Fitting a nanobody to an RNA 2',3'-cyclic phosphodiesterase

How does a protein grip a surface crowded with positive charge yet patched with oily side chains? Acids can pair with arginines and lysines, but they pay for leaving water, while nonpolar groups need a close fit. That is the problem posed by this site on RNA 2',3'-cyclic phosphodiesterase from Kyrpidia. None of these binders has been made or assayed, and all structures and outcomes are computed.

Target sequence: MGRYFWGIGVPEEIGLRMEEWIADRGGQIPVKRWYRSVQFHVTLLFFGDLIDANLEEAHRAAEEAAEATASFVLTSDGVGAFSRSRVVWLGLKASPPLFALRRRLWEVAVSLNAADNDRPTYRPHITLGRLSRPWDPTQVDPENLRLLKGLQFPVDRFHLYESRLSPAGPEYRIVRSFMFLGEKTEG

Starting nanobody sequence: EVQLVESGGGLVQAGGFLRLSCELRGSTSSNYIDAWFRQAPGKEREFVAGMTSSGSTREFVKGRFTISRDNAKSTVYLQMSSLKPEDTAIYFCARADYGGGGGPDDEIDYWGRGTQVTVSS

In silico complex, binder last:
């Protein structure tokens, strides 16, 4: 019983800058648990209970998607929240290559009958932590929410992650990595 | 609003068995994980067994502990057999409730108060 997802890791240096913001500015937000840099990631597609029979087929299809994908750069946007799931997150600026990768992976998940635990509408973000209660981002100084805007990091791979329950919050383990091998766009 | 109420703990001889029960009270989403954790004196709380709402299970104590659920009673069980003194701990029922959120942020949302299991030699 593992909870599986395809995701992009956040580089250590960027994750440490996010932790610094949490330490300096996070006190105004009603957070039950802030995540640490080792937990930060961008989810591409969440499977949930991916059965072992589908893992090998998922690996092969993920390798094909990675082989067709050129490296790209993600840029952070401001801090926000999803009130229903009580998640505070760092947003990402629109990224056509990210959405193209997500769309390809979505099609794979549909073909495996493994898309039921995700949504067709994709809202890329990096979870920063869990709220203790519903929270409206307009209740804090908007300048504080913008301090994390504009962080850039290269993306040259994605992973299959396993999410495991822990008393200290979710633990993520990389099961397999898929390197991007597509033709780069000179820019 | 959600409560988890454990029962069934107590003192038992080594080699014996117990069945722990955890009644869920209140309403939650249809997508969740029920789990048992334990904490021995001076140790961190550790995962023992879990069951998803779809019925998939995982047990870390190989061959000795089994998780099960009775949906009609909203109750989760931990069947413990061949008990050893090192199984002595407070056993906690827990639920991770996904609600309307998507994604991999599985986290325990509700904890029970725990039930003591003591295994004597």
């Amino acid at each position: 019983m593992g909870r599986y997802f395809w995701g992009i890791g956040v580089p250590e240096e960027i994750g440490l800058r996010m932790e610094e913001w949490i330490a300096d500015r996070g006190g105004q937000i009603p957070v039950k648990r802030w995540y640490r840099s080792v937990q930060f990631h961008v989810t591409l597609l969440f499977f949930g209970d991916l059965i072992d029979a589908n893992l090998e087929e998922a690996h092969r299809a993920a390798e094909e998607a990675a082989e067709a994908t050129a490296s790209f750069v993600l840029t952070s946007d401001g801090v926000g929240a999803f009130s229903r799931s009580r998640v505070v997150w760092l947003g990402l600026k629109a990224s056509p290559p990210l959405f193209a990768l997500r769309r390809r992976l979505w099609e794979v998940a549909v073909s495996l009958n493994a898309a039921d635990n995700d949504r067709p509408t994709y809202r890329p973000h990096i979870t920063l932590g869990r709220l203790s209660r519903p929270w409206d981002p307009t209740q804090v100084d908007p300048e504080n929410l913008r301090l994390l805007k504009g962080l850039q990091f290269p993306v040259d791979r994605f992973h299959l992650y396993e999410s495991r329950l822990s008393p200290a919050g979710p633990e993520y383990r990389i099961v397999r990595s898929f390197m991007f091998l597509g033709e780069k766009t000179e820019g | 609003e959600v409560q988890l109420v454990e029962s069934g703990g107590g003192l038992v001889q080594a080699g014996g068995f117990l069945r722990l029960s955890c009644e869920l009270r209140g309403s939650t989403s249809s997508n969740y994980i029920d789990a048992w954790f334990r904490q021995a004196p001076g140790k961190e709380r550790e995962f023992v067994a879990g069951m998803t709402s779809s019925g998939s299970t995982r047990e870390f104590v190989k061959g000795r502990f089994t998780i099960s659920r009775d949906n009609a009673k909203s109750t989760v069980y931990l069947q413990m057999s061949s008990l050893k003194p090192e199984d002595t701990a407070i056993y906690f029922c827990a639920r991770a409730d996904y609600g309307g959120g998507g994604g991999p942020d599985d986290e325990i949302d509700y904890w029970g108060r725990g039930t003591q299991v003591t295994v004597s030699s």

Numbering runs sequentially along each chain, not by an antibody scheme. Mutations are always in the binder, and those at positions 96 to 109 lie in its CDR3 loop. At the outset this loop sets Pro104 against target Phe5 and Phe46 and surrounds it with acids, while framework residues cover target Leu165 and Pro167. The starting design is the first lead.

Q: What happens on changing tyrosine 98 to glycine, glutamate 107 to aspartate and aspartate 109 to serine?

A: The variant is predicted to bind better and becomes the current lead. The shorter Asp107 keeps the salt bridge to target Arg33 and the hydrogen bond to target Tyr35. Ser109 trades salt bridges with target Arg86 and Arg130 for hydrogen bonds to Arg130 and, through its backbone, Lys32. Binder Asp97 now pairs with Arg130, and binder Asn31 replaces Tyr98 in bonding to target Arg3. Other groups seem to cover the losses, though no mutation can take sole credit.

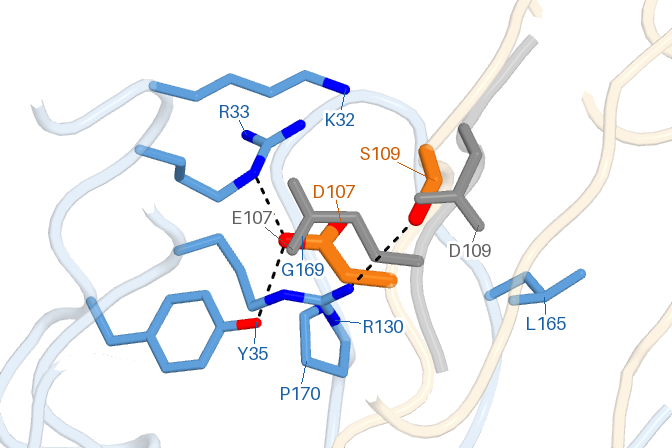
Glutamate 107 to aspartate and aspartate 109 to serine, with old side chains gray, new ones orange, and target residues including Lys32, Arg33, Tyr35 and Arg130 blue. Here and below, any dashes link polar atoms that lie close in one sampled model; the text counts only contacts that most of the models share.

Q: How about arginine 58 to serine, in CDR2, with proline 104 to glutamine?

A: This ranks lower. Ser58 still meets target Met1 and removes a positive charge near target Arg164. However, Pro104 rested against target Phe5, Thr43 and Phe46, with backbone bonds to Ser163 and Tyr172, and glutamine keeps only Phe46. A flexible polar chain probably suits this aromatic patch less than a compact ring.

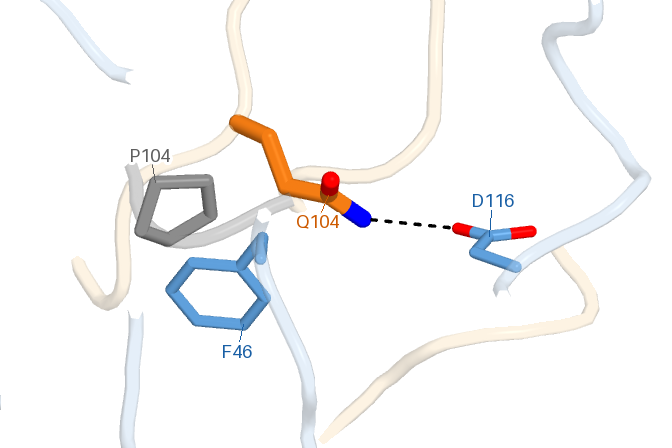
Proline 104 to glutamine near target Phe46 and Asp116, with the old binder laid onto the new pose.

Q: What comes of glycine 50 to asparagine, in CDR2, and glycine 100 to alanine?

A: The ranking is about level, and the lead stays. Asn50 only grazes target Leu165, and Ala100 target Ser85. Binder Phe37 gains contact with target Leu165 and Ser166, while hydrogen bonds to target Arg3 and Asp49 disappear, so gains and losses may cancel.

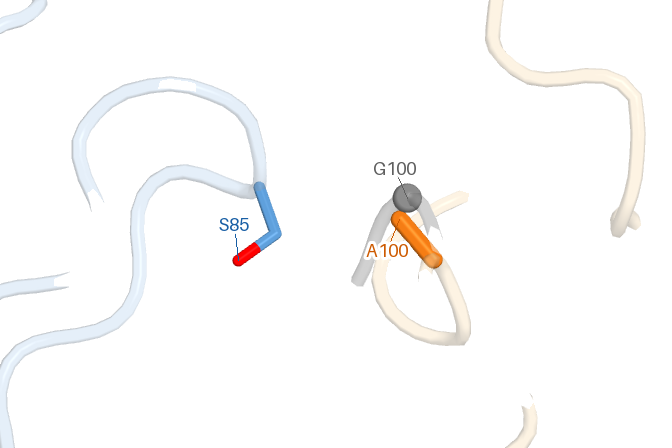
Glycine 100 to alanine beside target Ser85.

Q: Suppose we change threonine 57 to tyrosine in CDR2, glycine 100 to glutamine and serine 109 to tyrosine?

A: Predicted binding is far worse, and no reliable complex emerges. Thr57 and Gly100 had little contact to lose, whereas Ser109 bonded to target Lys32 and Arg130. All the replacements are larger, so crowding is possible, but there are no new contacts to confirm it.

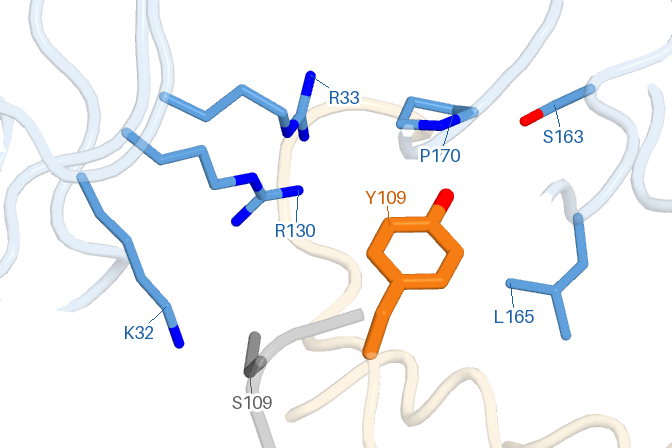
Serine 109 to tyrosine near target Lys32, Arg33 and Arg130.

Q: And alanine 35 to tyrosine, in CDR1, with aspartate 107 to glutamine?

A: The variant ranks far lower, with no trustworthy placement. Glutamine can hydrogen-bond but lacks the charge that paired Asp107 with target Arg33. The tyrosine also adds bulk where alanine just reached target Leu165. Either could be responsible.

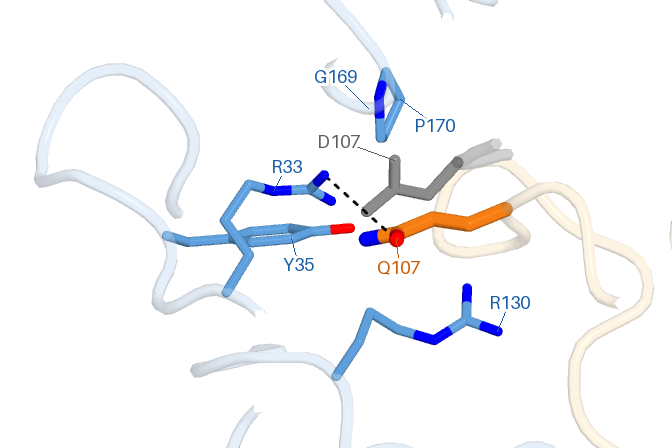
Aspartate 107 to glutamine near target Arg33, Tyr35 and Pro170.

Q: What follows from threonine 52 to tyrosine, in CDR2, and aspartate 106 to glycine?

A: It is predicted to bind more weakly. Tyr52 spreads across target Met1, Gly2, Arg3 and Asp49, exchanging a hydrogen bond to Asp49 for one to the Gly2 backbone. Gly106 gives up the salt bridge to Arg3, and binder Asp97 loses its pairing with target Arg130. The broader CDR2 contact apparently fails to repay the losses in CDR3.

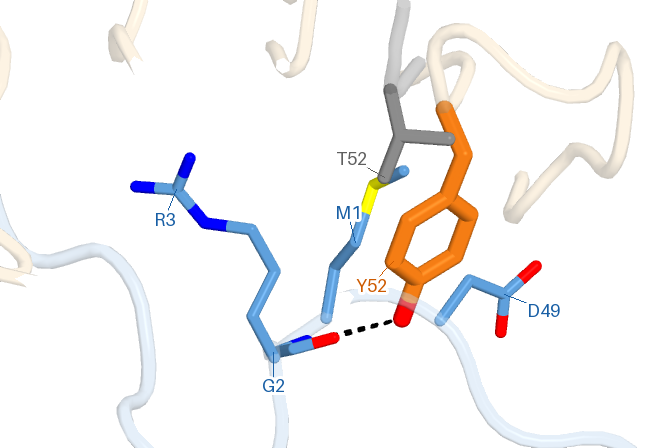
Threonine 52 to tyrosine beside target Met1, Gly2, Arg3 and Asp49.

Q: What about glycine 99 to aspartate together with aspartate 107 to glycine?

A: Binding is predicted to be much weaker, and the binder finds no dependable position. Gly99 only skimmed target Ser85 and Arg130, while Asp107 held target Arg33 and Tyr35. Net charge is unchanged, which suggests that where an acid sits matters, although losing the flexibility of Gly99 could also hurt.

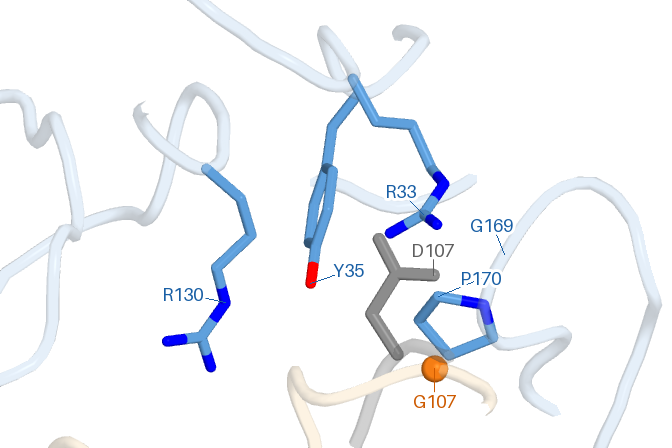
Aspartate 107 to glycine near target Arg33, Tyr35 and Pro170.

Q: How does the lead respond to glycine 100 to aspartate and aspartate 106 to methionine?

A: The variant is predicted to bind more tightly, and both mutations carry forward. Position 100, previously without a steady partner, makes a backbone hydrogen bond to target Arg130. Met106 lies against target Arg3 in place of the salt bridge, and the binder's Gly103 backbone bonds to that arginine too. Arginine has a hydrocarbon stem as well as a charged tip, which may explain why methionine is acceptable here.

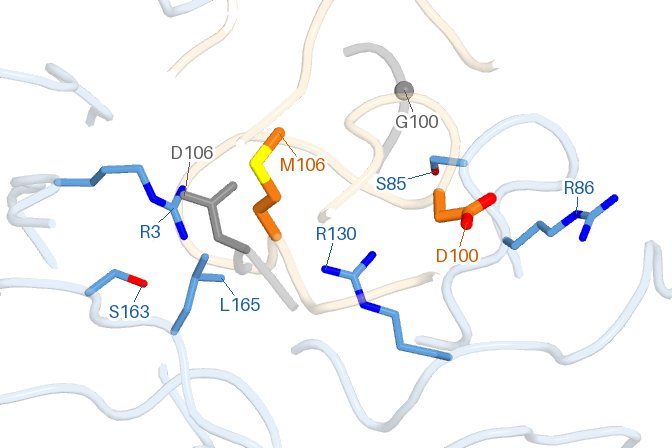
Aspartate 106 to methionine and glycine 100 to aspartate, with target residues including Arg3, Arg86 and Arg130.

Q: What if we change methionine 106 to tyrosine, isoleucine 108 to valine and serine 109 to aspartate?

A: This ranks far below the current lead. Tyr106 reaches target Arg3 and Phe46, and Asp109 restores salt bridges to target Arg86 and Arg130. Against that, backbone bonds vanish from position 108 to target Lys32 and from Gly103 to Arg3. The new pairings may come at the expense of how the loop sits.

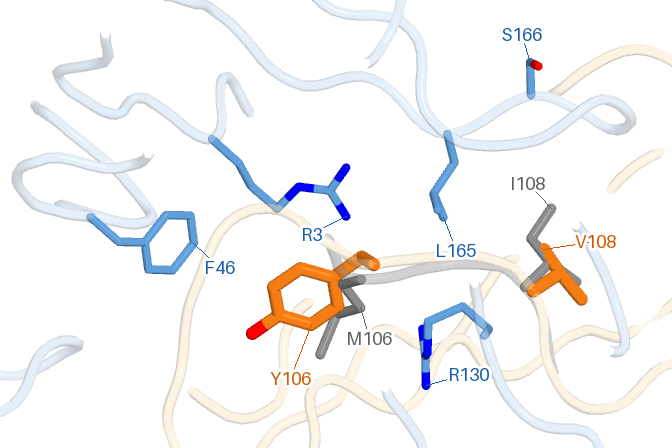
Methionine 106 to tyrosine and isoleucine 108 to valine, with target residues including Arg3, Phe46 and Leu165.

Q: Where do aspartate 100 to tyrosine and aspartate 105 to alanine leave us?

A: The design is predicted to bind far worse. The binder shifts, and Tyr100 merely brushes target Arg84. Asp105 hydrogen-bonded to target Thr127 and Tyr172, with a backbone bond to Arg130, but alanine holds nothing steadily. A polar anchor has probably been lost.

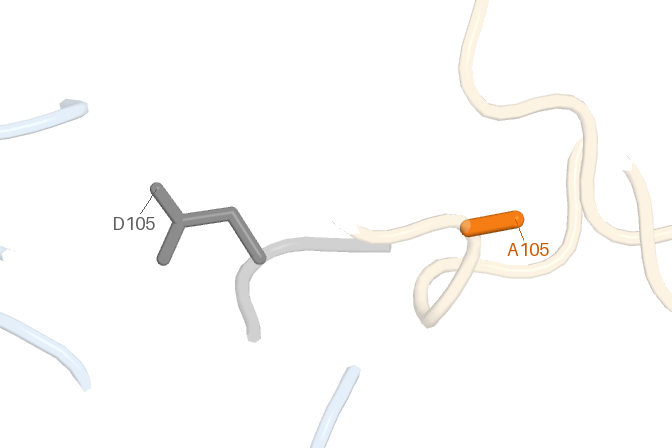
Aspartate 105 to alanine, with the old binder laid onto the new pose and no target residue close enough to draw.

Q: What is the effect of glycine 103 to asparagine and serine 109 to threonine?

A: The ranking falls sharply. Thr109 gains a backbone bond to target Lys32, but position 103 loses its own to target Arg3. Nearby, binder Pro104 loses its bond to target Tyr172, and Met106 leaves Arg3. Glycine may permit a backbone shape that these contacts need.

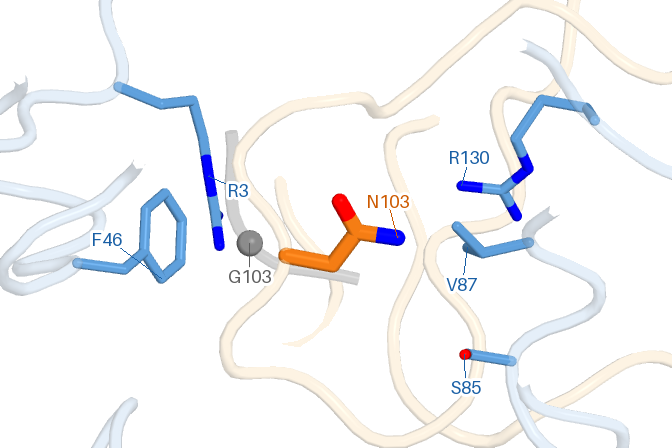
Glycine 103 to asparagine among target Arg3, Phe46, Val87 and Arg130.

Q: How do threonine 57 to glutamate, glycine 99 to tryptophan and aspartate 105 to asparagine fare?

A: Together they are predicted to bind much more weakly. Glu57, like threonine, hardly reaches target Met1, while Trp99 settles against target Phe82, Ser85, Val87 and His125. Asn105 keeps the backbone bond to target Arg130 but loses Thr127 and Tyr172. Since asparagine is nearly the shape of aspartate, this hints that the carboxylate itself matters.

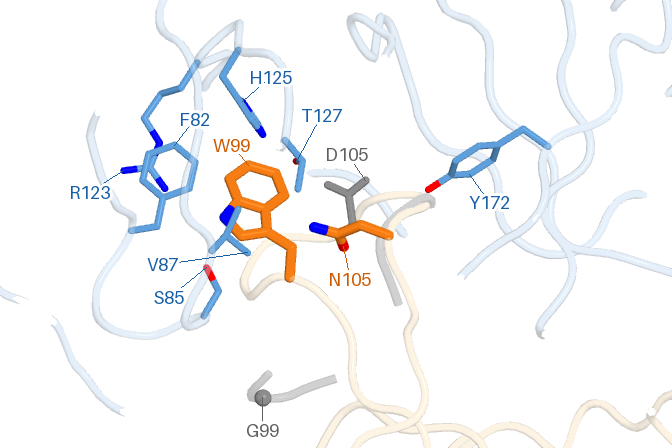
Aspartate 105 to asparagine and glycine 99 to tryptophan, with target residues including Phe82, His125, Thr127 and Tyr172.

Q: What about arginine 58 to threonine, proline 104 to leucine and methionine 106 to leucine?

A: The variant ranks much lower. The binder moves, and Thr58 lacks arginine's salt bridge to target Glu162. Leu104 meets target Phe46 and Asp118 but abandons Phe5, Thr43 and proline's backbone bonds, while Leu106 is only loosely near target Arg3. Being nonpolar does not appear sufficient at these loop positions.

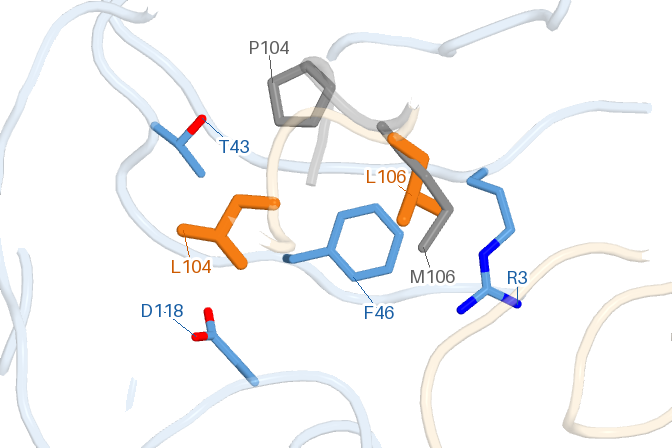
Proline 104 to leucine and methionine 106 to leucine near target Arg3, Thr43, Phe46 and Asp118, with the old binder laid onto the new pose.

Q: Suppose we change alanine 96 to leucine and methionine 106 to glycine?

A: Predicted binding is far weaker. Leu96 contacts target Leu165 as alanine did, gaining no new partner. Gly106 leaves target Arg3 largely uncovered, and binder Asp105 loses its backbone bond to target Arg130. A side chain at 106 may help steady its neighbours.

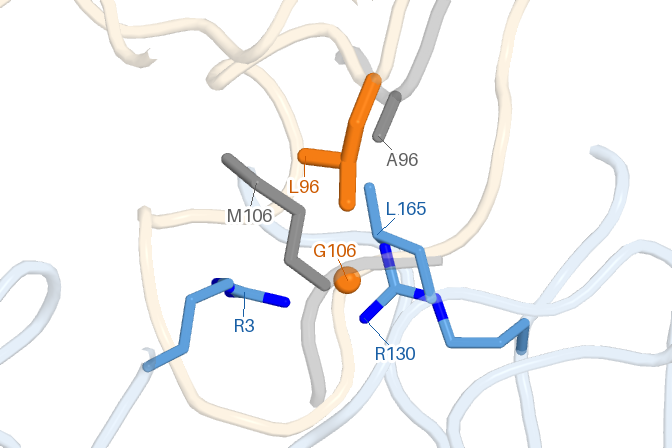
Methionine 106 to glycine and alanine 96 to leucine, with target Arg3, Arg130 and Leu165.

Q: What results from glycine 99 to tryptophan, glycine 101 to glutamate and proline 104 to isoleucine?

A: The design ranks far lower and yields no credible binding arrangement. The glycines had only glancing contacts, but Pro104 fitted against target Phe5, Thr43 and Phe46. Replacing glycine and proline alters the shapes a loop can adopt, a plausible cause that cannot be pinned on one mutation.

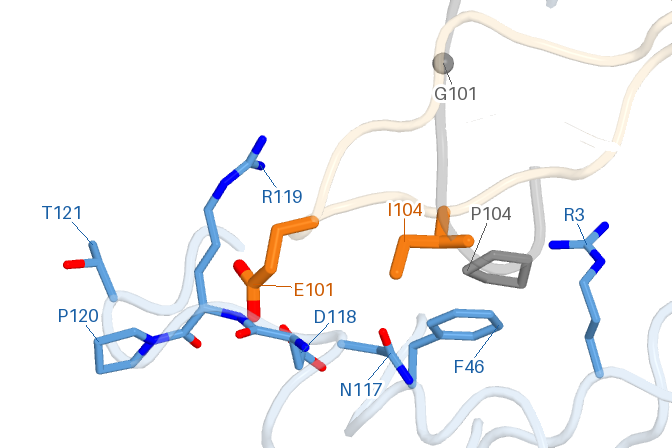
Proline 104 to isoleucine and glycine 101 to glutamate near target Arg3, Phe46 and Arg119, with the variant laid onto the earlier design's pose.

Q: And arginine 58 to lysine with alanine 96 to valine?

A: This is predicted to bind much worse. Lysine keeps the charge and still touches target Met1, yet loses the bond to its backbone and the salt bridge to target Glu162. Val96 sits more loosely on target Leu165 than alanine did, and binder Ile33 loses that leucine too. Even conservative changes can apparently disturb the fit.

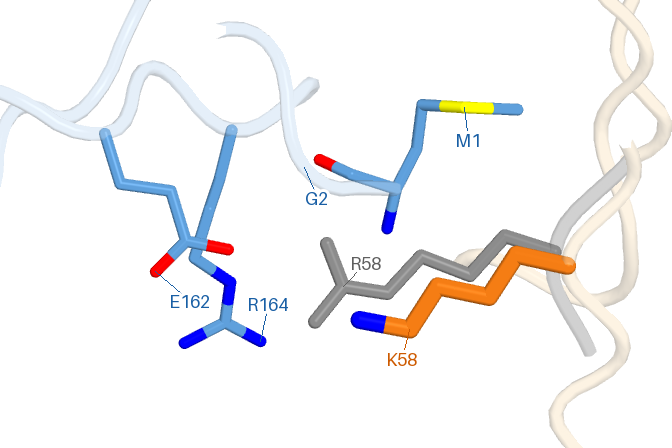
Arginine 58 to lysine near target Met1, Glu162 and Arg164.

Q: What happens with serine 29 to phenylalanine, in CDR1, and serine 109 to methionine?

A: The variant is predicted to bind better and takes the lead. Position 29 had no steady partner, but Phe29 lies against target Arg86. Met109 rests on target Arg130 and makes a backbone bond to Lys32. Binder Asp97 regains its salt bridge to Arg130 and Asp107 its bond to target Tyr35, although Asp105 lets go of target Tyr172. Nonpolar contact with arginines plausibly helps, but the mutations are not separated.

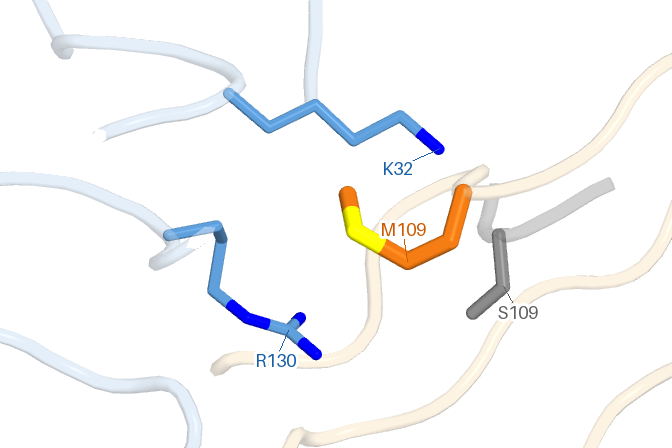
Serine 109 to methionine beside target Lys32 and Arg130.

That variant is the best overall. It carries Phe29, Gly98, Asp100, Met106, Asp107 and Met109, ranks far above the start, and has a confidently predicted interface.

Final nanobody sequence: EVQLVESGGGLVQAGGFLRLSCELRGSTFSNYIDAWFRQAPGKEREFVAGMTSSGSTREFVKGRFTISRDNAKSTVYLQMSSLKPEDTAIYFCARADGGDGGGPDMDIMYWGRGTQVTVSS

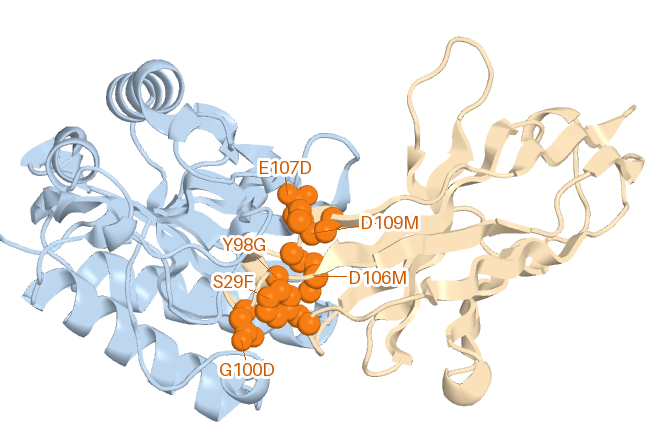
The whole final complex, with the target pale blue, the binder pale orange and side chains that differ from the start as orange spheres.

So what does this target want? The predictions favor a CDR3 with proline at 104 against target Phe5, Thr43 and Phe46, aspartate at 105 bonded to target Thr127, and an acid at 107 facing target Arg33 and Tyr35. In the final model, Asp97 also pairs with target Arg130, and Asp100 with target Arg84 and Arg119. Binder Ile33, Phe37, Ala96, Ile108 and Trp111 supply nonpolar cover for target Leu165 and Pro167.

The predictions also favor mixing those acids with nonpolar neighbours for the target's arginines, as with Phe29 on Arg86 and Met109 on Arg130. Methionine is the favored residue at 106, though it has no firm contact in the final model.

They argue against removing the acid at 105 or 107, replacing Pro104 or Arg58, enlarging Ala96, or adding side chains at Gly99 and Gly103. Because every variant combines mutations, these preferences are inferences, firmest where several different replacements point the same way.